Client: What chemical problem does this site on a Streptomyces GIY-YIG nuclease family protein pose for a nanobody?

Consultant: Its helices and strands present greasy side chains interspersed with polar groups. A binder must cover the former without stripping water from the latter and leaving them unpartnered.

Client: Here is the target: MLVHNCNKNQGIYVFNDLTKPGHVYVGKTNDFNVRLAKHIQLGRLADKADAICVHVCGDDTELRITEHIFKDQFQKMGIKLSSGIEGYGRNLYNARKYAVQLELPFEK

And the starting nanobody: QVQLVESGGGLAQAGGSLRLSCAASGRTSSIFAMAWFRQPPGKEREFVAAGIWRGGSTYYADSVKGRFTISRDNAKNTVYLQMNSLKPEDTAVYYCAALVISGTGSNGLQTYWGQGTQVTVSS

Structure prediction before any mutation:
């Protein structure tokens, strides 16, 4: 099994977007600390502890696929997302293609 | 693992009210959101209402806005659906669902469903 990136700070994050009441922000990052700090600077998030972070081991393709799976499931539950289900037809295709591979083990 | 049990269904008259309950048990600390869906006779399951466990945001289908209210009791790990001004078209099996975020990777997001409770609204 090839693991291209096992950065412990990499993954999917989820929080209530303070700039869009009633919307949830779902995003991906190679560094939770850097990305959440940017969202705090932008006023979307008050504190890093208000975000839920899910570690994802793998490369950018695996991150995009996992992010798409999260967004799809949130939308199916009726939850409104901040920005960006743009291009999700293509992202859904990629997620289905790699879905079985998303069961990769994670390093700490 | 989260288990969901709905209750409070039954028979109502048009214009009446019912209150559904969905009790969550198991690893409930990982629940991000809870929702109600319904399946009318001969139709596909459709979204009714959802609530975010952390932060209080609520969402409603257009067909129920102003008539149904989703709420929760954190101490009991229970979500409610207060259904007012019931119409015959609200007749359906109502399902509770929970969106759980825990673990890592794609398995870090799971949806659990209850068994459903019948609501019948007569004219």
């Amino acid at each position: 099994m090839l693991v291209h990136n096992c950065n412990k700070n990499q993954g999917i994050y989820v929080f209530n977007d303070l700039t869009k009441p009633g919307h949830v922000y779902v995003g991906k990052t190679n560094d939770f600390n850097v990305r959440l700090a940017k969202h705090i600077q932008l006023g979307r998030l008050a504190d890093k502890a208000d975000a839920i972070c899910v570690h994802v081991c793998g490369d950018d393709t695996e991150l995009r696929i996992t992010e798409h799976i999260f967004k799809d499931q949130f939308q199916k539950m009726g939850i409104k997302l901040s920005s960006g289900i743009e291009g999700y037809g293509r992202n859904l295709y990629n997620a289905r293609k790699y879905a079985v591979q998303l069961e990769l083990p994670f390093e700490k | 693992q989260v288990q969901l049990v709905e209750s409070g269904g039954g028979l109502a008259q048009a214009g009446g009210s019912l209150r559904l309950s969905c009790a969550a048990s198991g690893r409930t600390s990982s629940i991000f959101a809870m929702a109600w869906f319904r399946q009318p006779p001969g139709k596909e399951r459709e979204f009714v209402a959802a609530g975010i466990w952390r932060g209080g945001s609520t969402y409603y289908a257009d067909s129920v806005k102003g008539r149904f209210t989703i709420s929760r009791d954190n101490a009991k790990n229970t979500v409610y659906l207060q259904m007012n001004s019931l119409k015959p078209e609200d007749t359906a099996v109502y399902y509770c669902a929970a969106l759980v975020i825990s673990g890592t990777g794609s398995n870090g997001l799971q949806t659990y469903w209850g068994q459903g409770t019948q609501v019948t609204v007569s004219s």

How should I read your answers?

Consultant: Every structure and outcome reflects a computed view of the interface, not a laboratory measurement. Numbering is sequential along each chain, with no antibody scheme. Each candidate makes one replacement in the best design so far, the incumbent.

Client: Does I52->Y in the binder's CDR2 make it stick better?

Consultant: No, predicted binding is worse. Isoleucine rests against target I79, whereas tyrosine lies against target N16 and V24, and binder R54 loses its backbone hydrogen bond to N16. The ring may be too bulky beside that polar side chain.

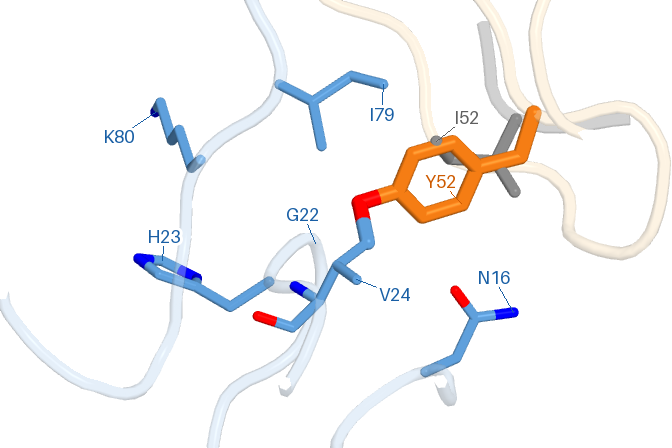
I52->Y, with the old side chain gray, the new one orange, and target residues including N16, V24 and I79 blue. The close-ups each come from a single predicted structure, whose polar contacts are dashed; the description keeps to bonds found in a majority of the models.

Client: Does S106->R in CDR3 push affinity up or down?

Consultant: Up, in the prediction, making this the incumbent. Serine only grazes target T66 and I69. Arginine lies along target E62, I65 and I69 and forms a salt bridge with E62. Its long hydrocarbon stem and positive tip plausibly suit a helix that is both greasy and acidic. Elsewhere, binder L109 gains a backbone hydrogen bond to target Q73, while binder I101 leaves target F74.

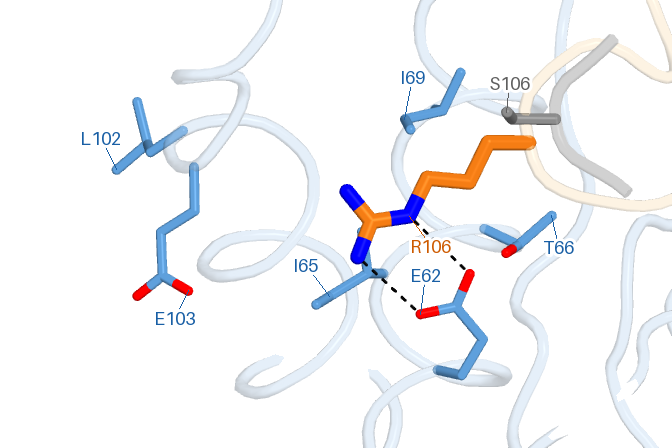
S106->R beside target E62, I65, T66 and I69.

Client: How does G103->Y in CDR3 compare with the incumbent?

Consultant: It falls far short in predicted affinity. Glycine brushes target V54, while tyrosine settles on the target's I52. Binder T104 loses target H55, and binder R106 loses target I65 and I69, suggesting that accommodating the ring disturbs the rest of the loop.

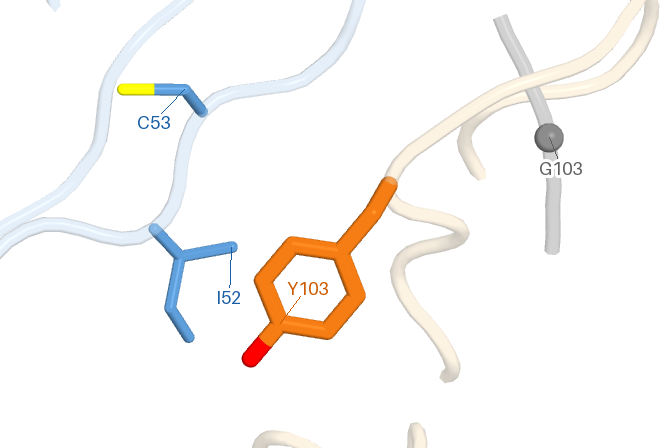
G103->Y near target I52 and C53, with the old binder superimposed on the new pose.

Client: Does G103->R help it stick instead?

Consultant: No, predicted binding stays roughly where it was, so glycine remains. Arginine makes a backbone-to-backbone hydrogen bond with target H55, and the binder shifts. Its F32 and I101 gain target I79 and F74 respectively, but T104 loses target H55 and R106 no longer packs against target E62 and I65. The gains and losses may cancel.

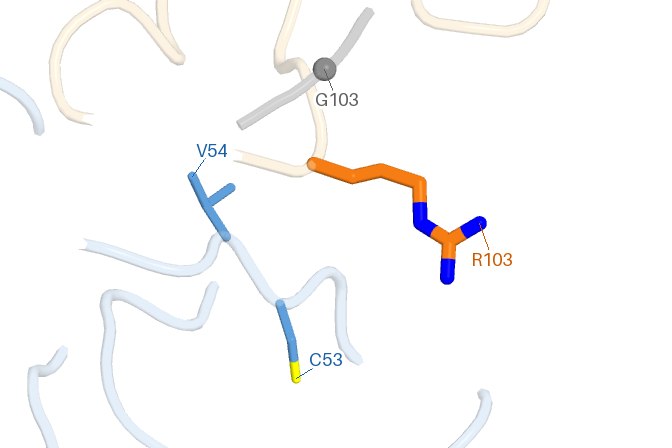
G103->R beside target C53 and V54.

Client: Which way does the binder's I52->N move affinity?

Consultant: Up by a large predicted margin, and this becomes the incumbent. The CDR2 residue trades packing against target I79 for a hydrogen bond to target N16. Binder I101 also gains target V14, while R106 loses its packing against target E62 but keeps the salt bridge. A small amide seems a better partner for N16 than either isoleucine or the larger tyrosine.

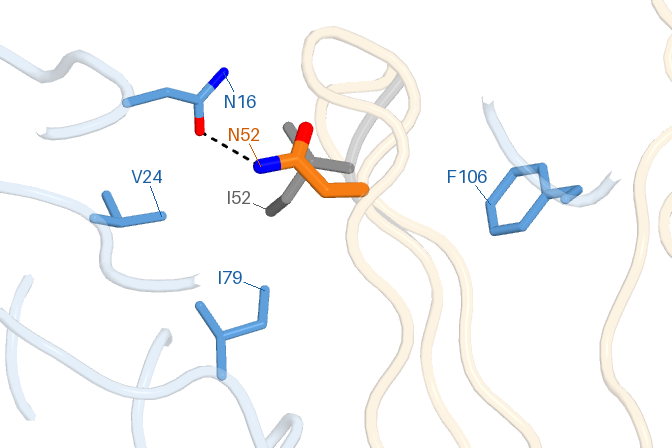
I52->N near target N16, V24 and I79.

Client: How does S57->G in CDR2 measure up?

Consultant: It closely matches the incumbent in the prediction and is not kept. Serine skims target G22, and glycine has no consistent contact. Binder R54 gains a backbone hydrogen bond to target N16, without evident benefit.

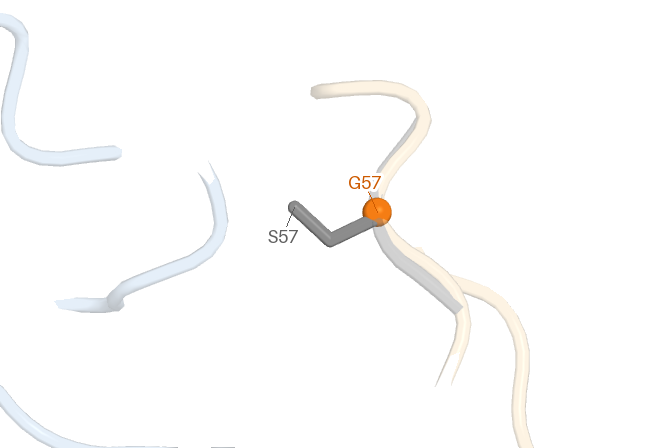
S57->G, with the old binder superimposed on the new pose.

Client: Does L109->I in CDR3 make the binder stick better?

Consultant: Yes, it improves predicted binding and is carried forward. Both isomers sit against target F70, Q73 and F74. The difference appears nearby, where binder L99 gains target Q73 and binder I101 regains target F74. Branching closer to the backbone may let these hydrophobic neighbours fit together more snugly.

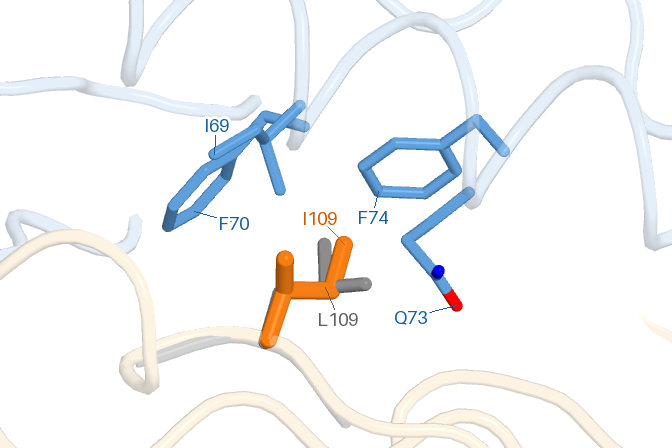
L109->I against target I69, F70, Q73 and F74.

Client: Does G108->Q in CDR3 send affinity up or down?

Consultant: Down, as modelled. Glycine lightly touches target V54 and F70. Glutamine packs against both and hydrogen-bonds to the backbone of target H55. However, binder G105 loses its backbone bond to H55, T104 loses its packing there, and I101 leaves target V14. The new contacts seem to displace more useful ones.

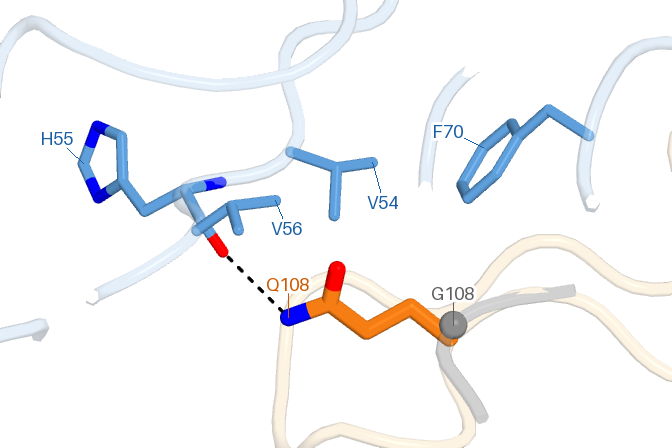
G108->Q near target V54, H55 and F70, with the old binder superimposed on the new pose.

Client: How does S57->A compare with the incumbent?

Consultant: Their predicted affinities are close, so serine stays. Alanine turns a glancing CDR2 contact with target G22 into firmer packing, but a methyl against a glycine probably buries too little surface to matter.

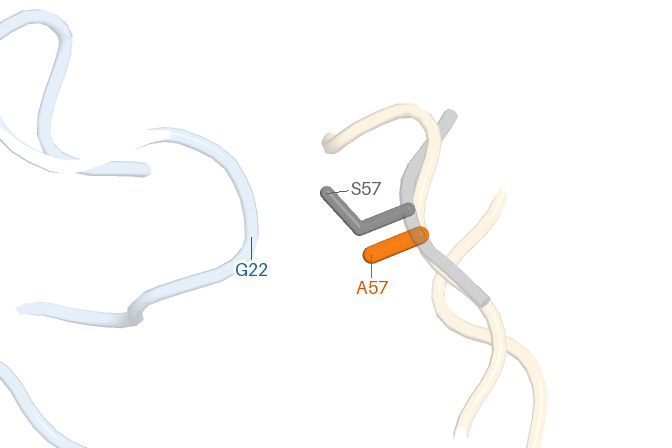
S57->A beside target G22.

Client: Does R54->N in CDR2 improve binding?

Consultant: No, computed binding is about the same. Arginine hydrogen-bonds to the backbone of target D50 and leans on target I52, while the shorter asparagine merely brushes target N16. Arginine stays, though its contacts appear dispensable.

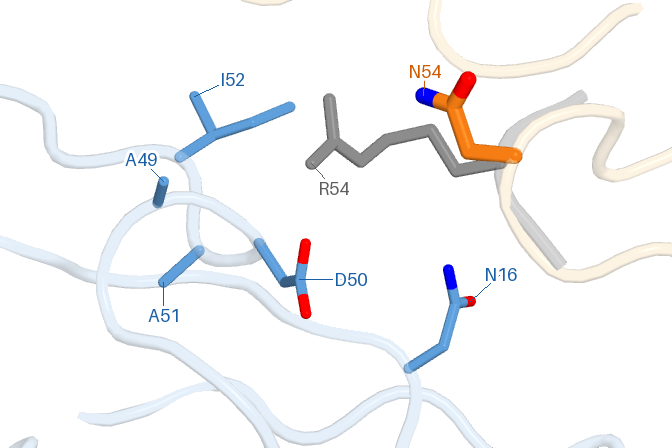
R54->N near target N16, D50 and I52.

Client: And does R54->K raise or lower affinity?

Consultant: Neither, it seems from the prediction, so the incumbent stands. Lysine preserves the positive charge and the bond to the target's D50 backbone, but gives up the packing on target I52. This again suggests a tolerant position.

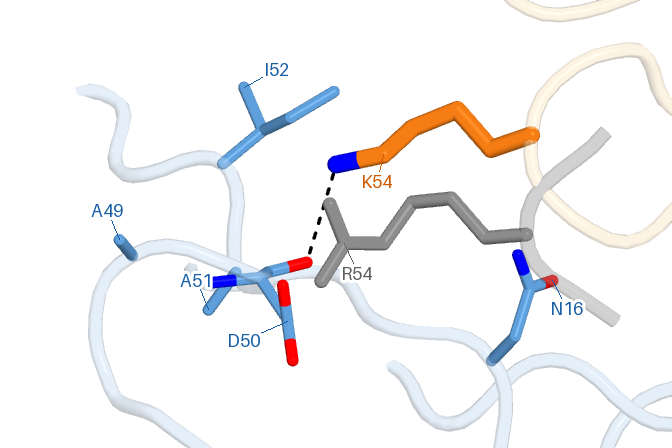
R54->K near target A49, D50 and I52.

Client: Where does Q110->R in CDR3 stand against the incumbent?

Consultant: About level in predicted affinity, and it is not adopted. Both side chains only graze target Q73, so the added charge finds no evident partner.

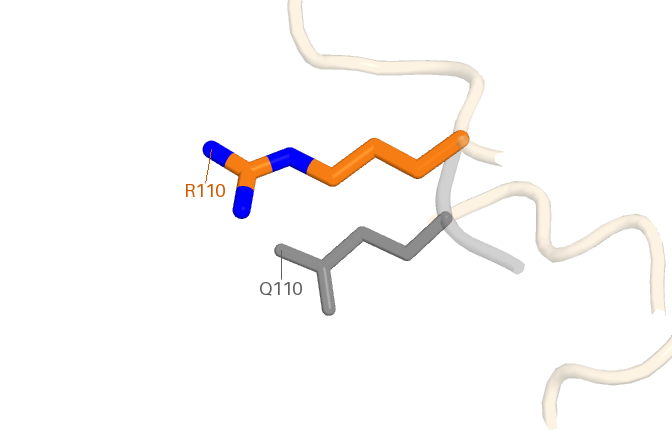
Q110->R on the binder.

Client: Does G105->R in CDR3 give a better grip?

Consultant: No, modelled binding is worse. Glycine pairs its backbone with that of target H55. Arginine rests against H55 without that bond, and the binder shifts. Binder T104 loses H55, while R106 loses its salt bridge to target E62 and its packing on I65. Glycine probably permits a close approach that arginine obstructs.

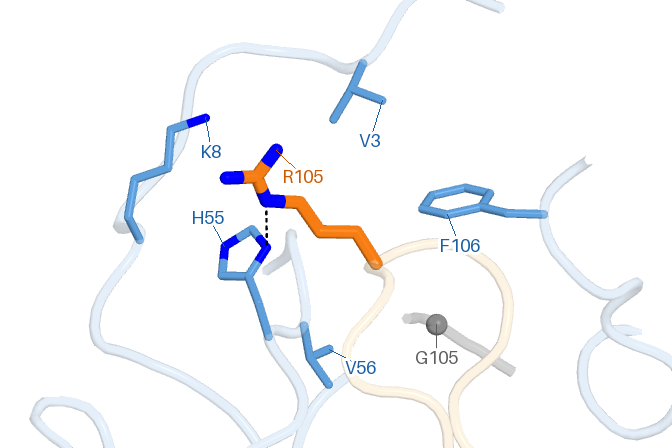
G105->R near target H55 and V56.

Client: Does T111->Y in CDR3 push affinity up or down?

Consultant: Down, by prediction. Threonine hydrogen-bonds to target Q73. Tyrosine exchanges that bond for packing against target Q73, K76 and M77, and binder Y59 gains packing on target G22. Broader contact apparently fails to repay the loss of a well-placed hydroxyl.

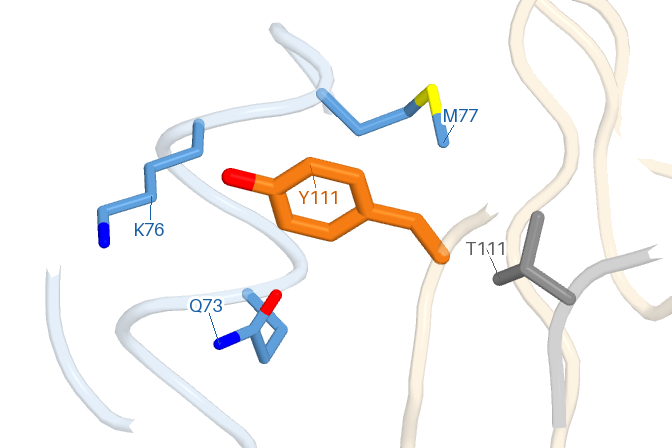
T111->Y beside target Q73, K76 and M77.

Client: How does the I109->D candidate compare?

Consultant: It is predicted to fall far short. Isoleucine nestles against target F70, Q73 and F74, but with aspartate the binder has no reliable placement, so there are no new contacts to interpret. Burying a negative charge against phenylalanines is likely to be costly.

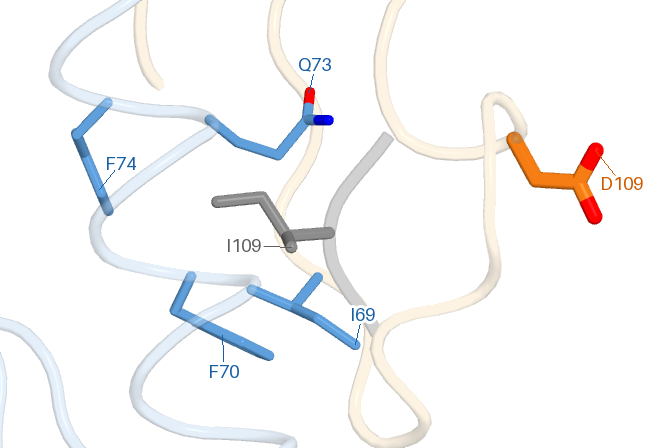
I109->D overlaid on the incumbent's pose, near target F70, Q73 and F74.

Client: Does L99->W in CDR3 make it stick better?

Consultant: No, predicted binding is far worse. Leucine fits against target Q73, F74 and M77, whereas tryptophan leaves the arrangement of the complex uncertain. Both are hydrophobic, so the likely trouble is the size and shape of the double ring.

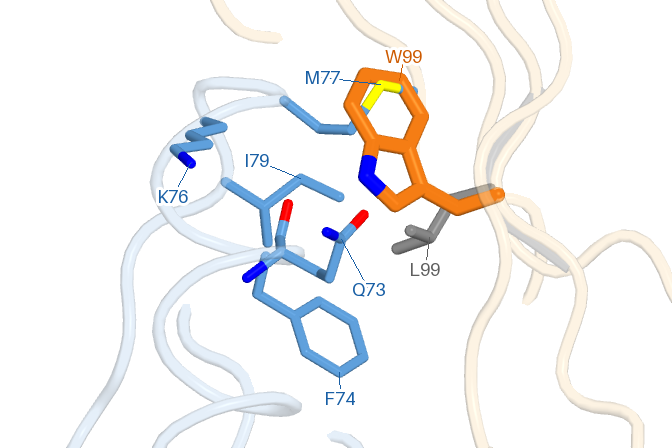
L99->W overlaid on the incumbent's pose, near target Q73, F74 and M77.

Client: Which way does G108->E take affinity?

Consultant: Sharply down, as computed. Like glycine, glutamate only brushes target V54 and F70, adding a light touch on target P105. The binder shifts, and although its Y59 gains target G78, L99 loses target Q73 and both T104 and G105 lose their hold on target H55. An unpartnered charge may compound a shortage of room.

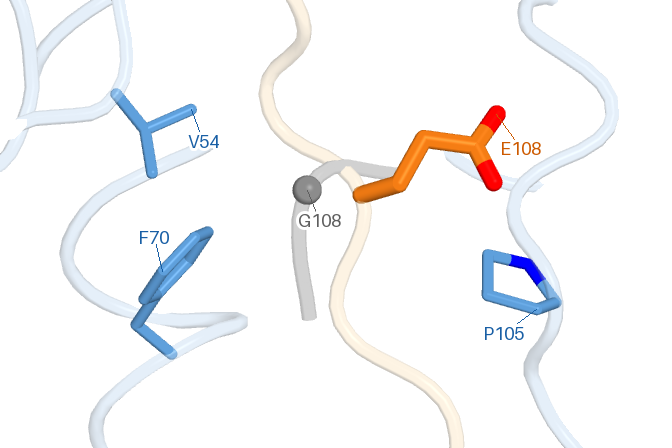
G108->E near target V54, F70 and P105.

Client: How does G108->L fare against the incumbent?

Consultant: It falls far below in predicted affinity. Leucine packs against target V54 and F70, which glycine hardly reaches, and binder Y59 gains packing on target G22. Yet the binder shifts, I101 leaves target V14, and T104 and G105 again lose target H55. Polar, acidic and greasy replacements all break those H55 contacts, which points to bulk or lost backbone flexibility as the shared cause.

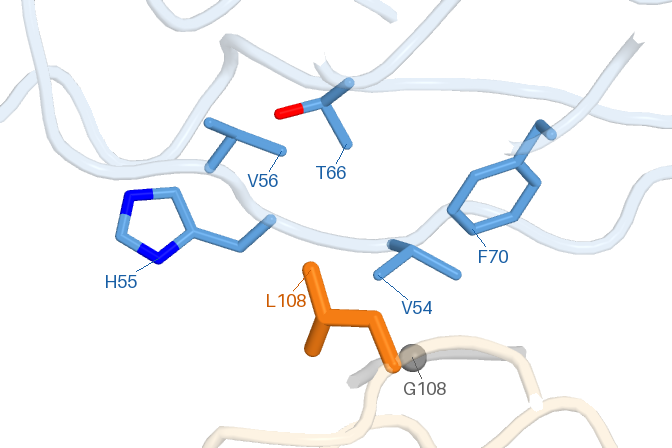
G108->L near target V54, H55 and F70.

Client: Does L99->R improve binding?

Consultant: No, binding is predicted to be much worse. Leucine covers target Q73, F74 and M77, and with arginine no trustworthy bound arrangement emerges. Taken with tryptophan, this suggests limited space, with buried charge a probable further penalty.

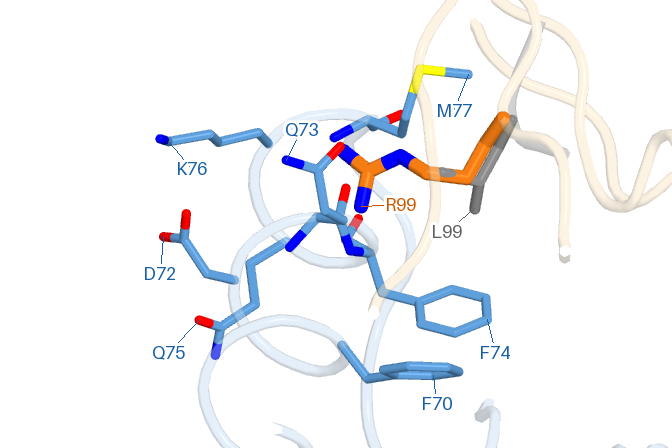
L99->R overlaid on the incumbent's pose, near target Q73, F74 and M77.

Client: Which design comes out best overall?

Consultant: The one carrying S106->R, I52->N and L109->I. Its predicted binding is far better than the starting design's, and its interface is modelled with confidence.

Its sequence is: QVQLVESGGGLAQAGGSLRLSCAASGRTSSIFAMAWFRQPPGKEREFVAAGNWRGGSTYYADSVKGRFTISRDNAKNTVYLQMNSLKPEDTAVYYCAALVISGTGRNGIQTYWGQGTQVTVSS

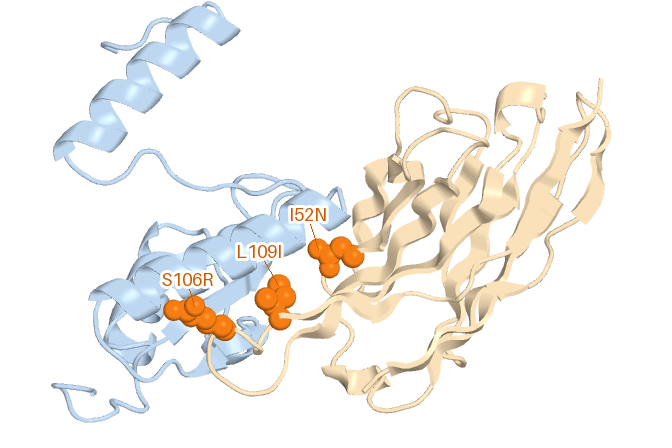
The whole final complex, with the target pale blue, the binder pale orange, and the side chains changed from the start as orange spheres.

Client: So what does this target want from a binder?

Consultant: The predictions favor a closely fitted hydrophobic core. Binder L99 and I109 together cover target F70, Q73, F74 and M77, and medium-sized aliphatic side chains appear to suit both positions. Binder F32 and I101 extend that cover to target V14 and I52, while binder A35, F37, F47 and A97 surround target M77, and binder Y59 meets target I79 and K80. No candidate tests those supporting positions.

Around the core, they favor matched polar partners: a small amide at binder 52 for target N16, a long positive side chain at binder 106 for target E62 and its greasy neighbours, and threonine at binder 111 for target Q73. Glycine is preferred at binder 105 and 108, apparently so that CDR3 can pair with the backbone of target H55. Binder 54, 57 and 110 accept the replacements tried without clear gain.

On the binder, the predictions argue against charge at 99 or 109, large aromatic rings at 52, 99, 103 or 111, and new contacts at 105 or 108 that come at the expense of the existing backbone bond to target H55.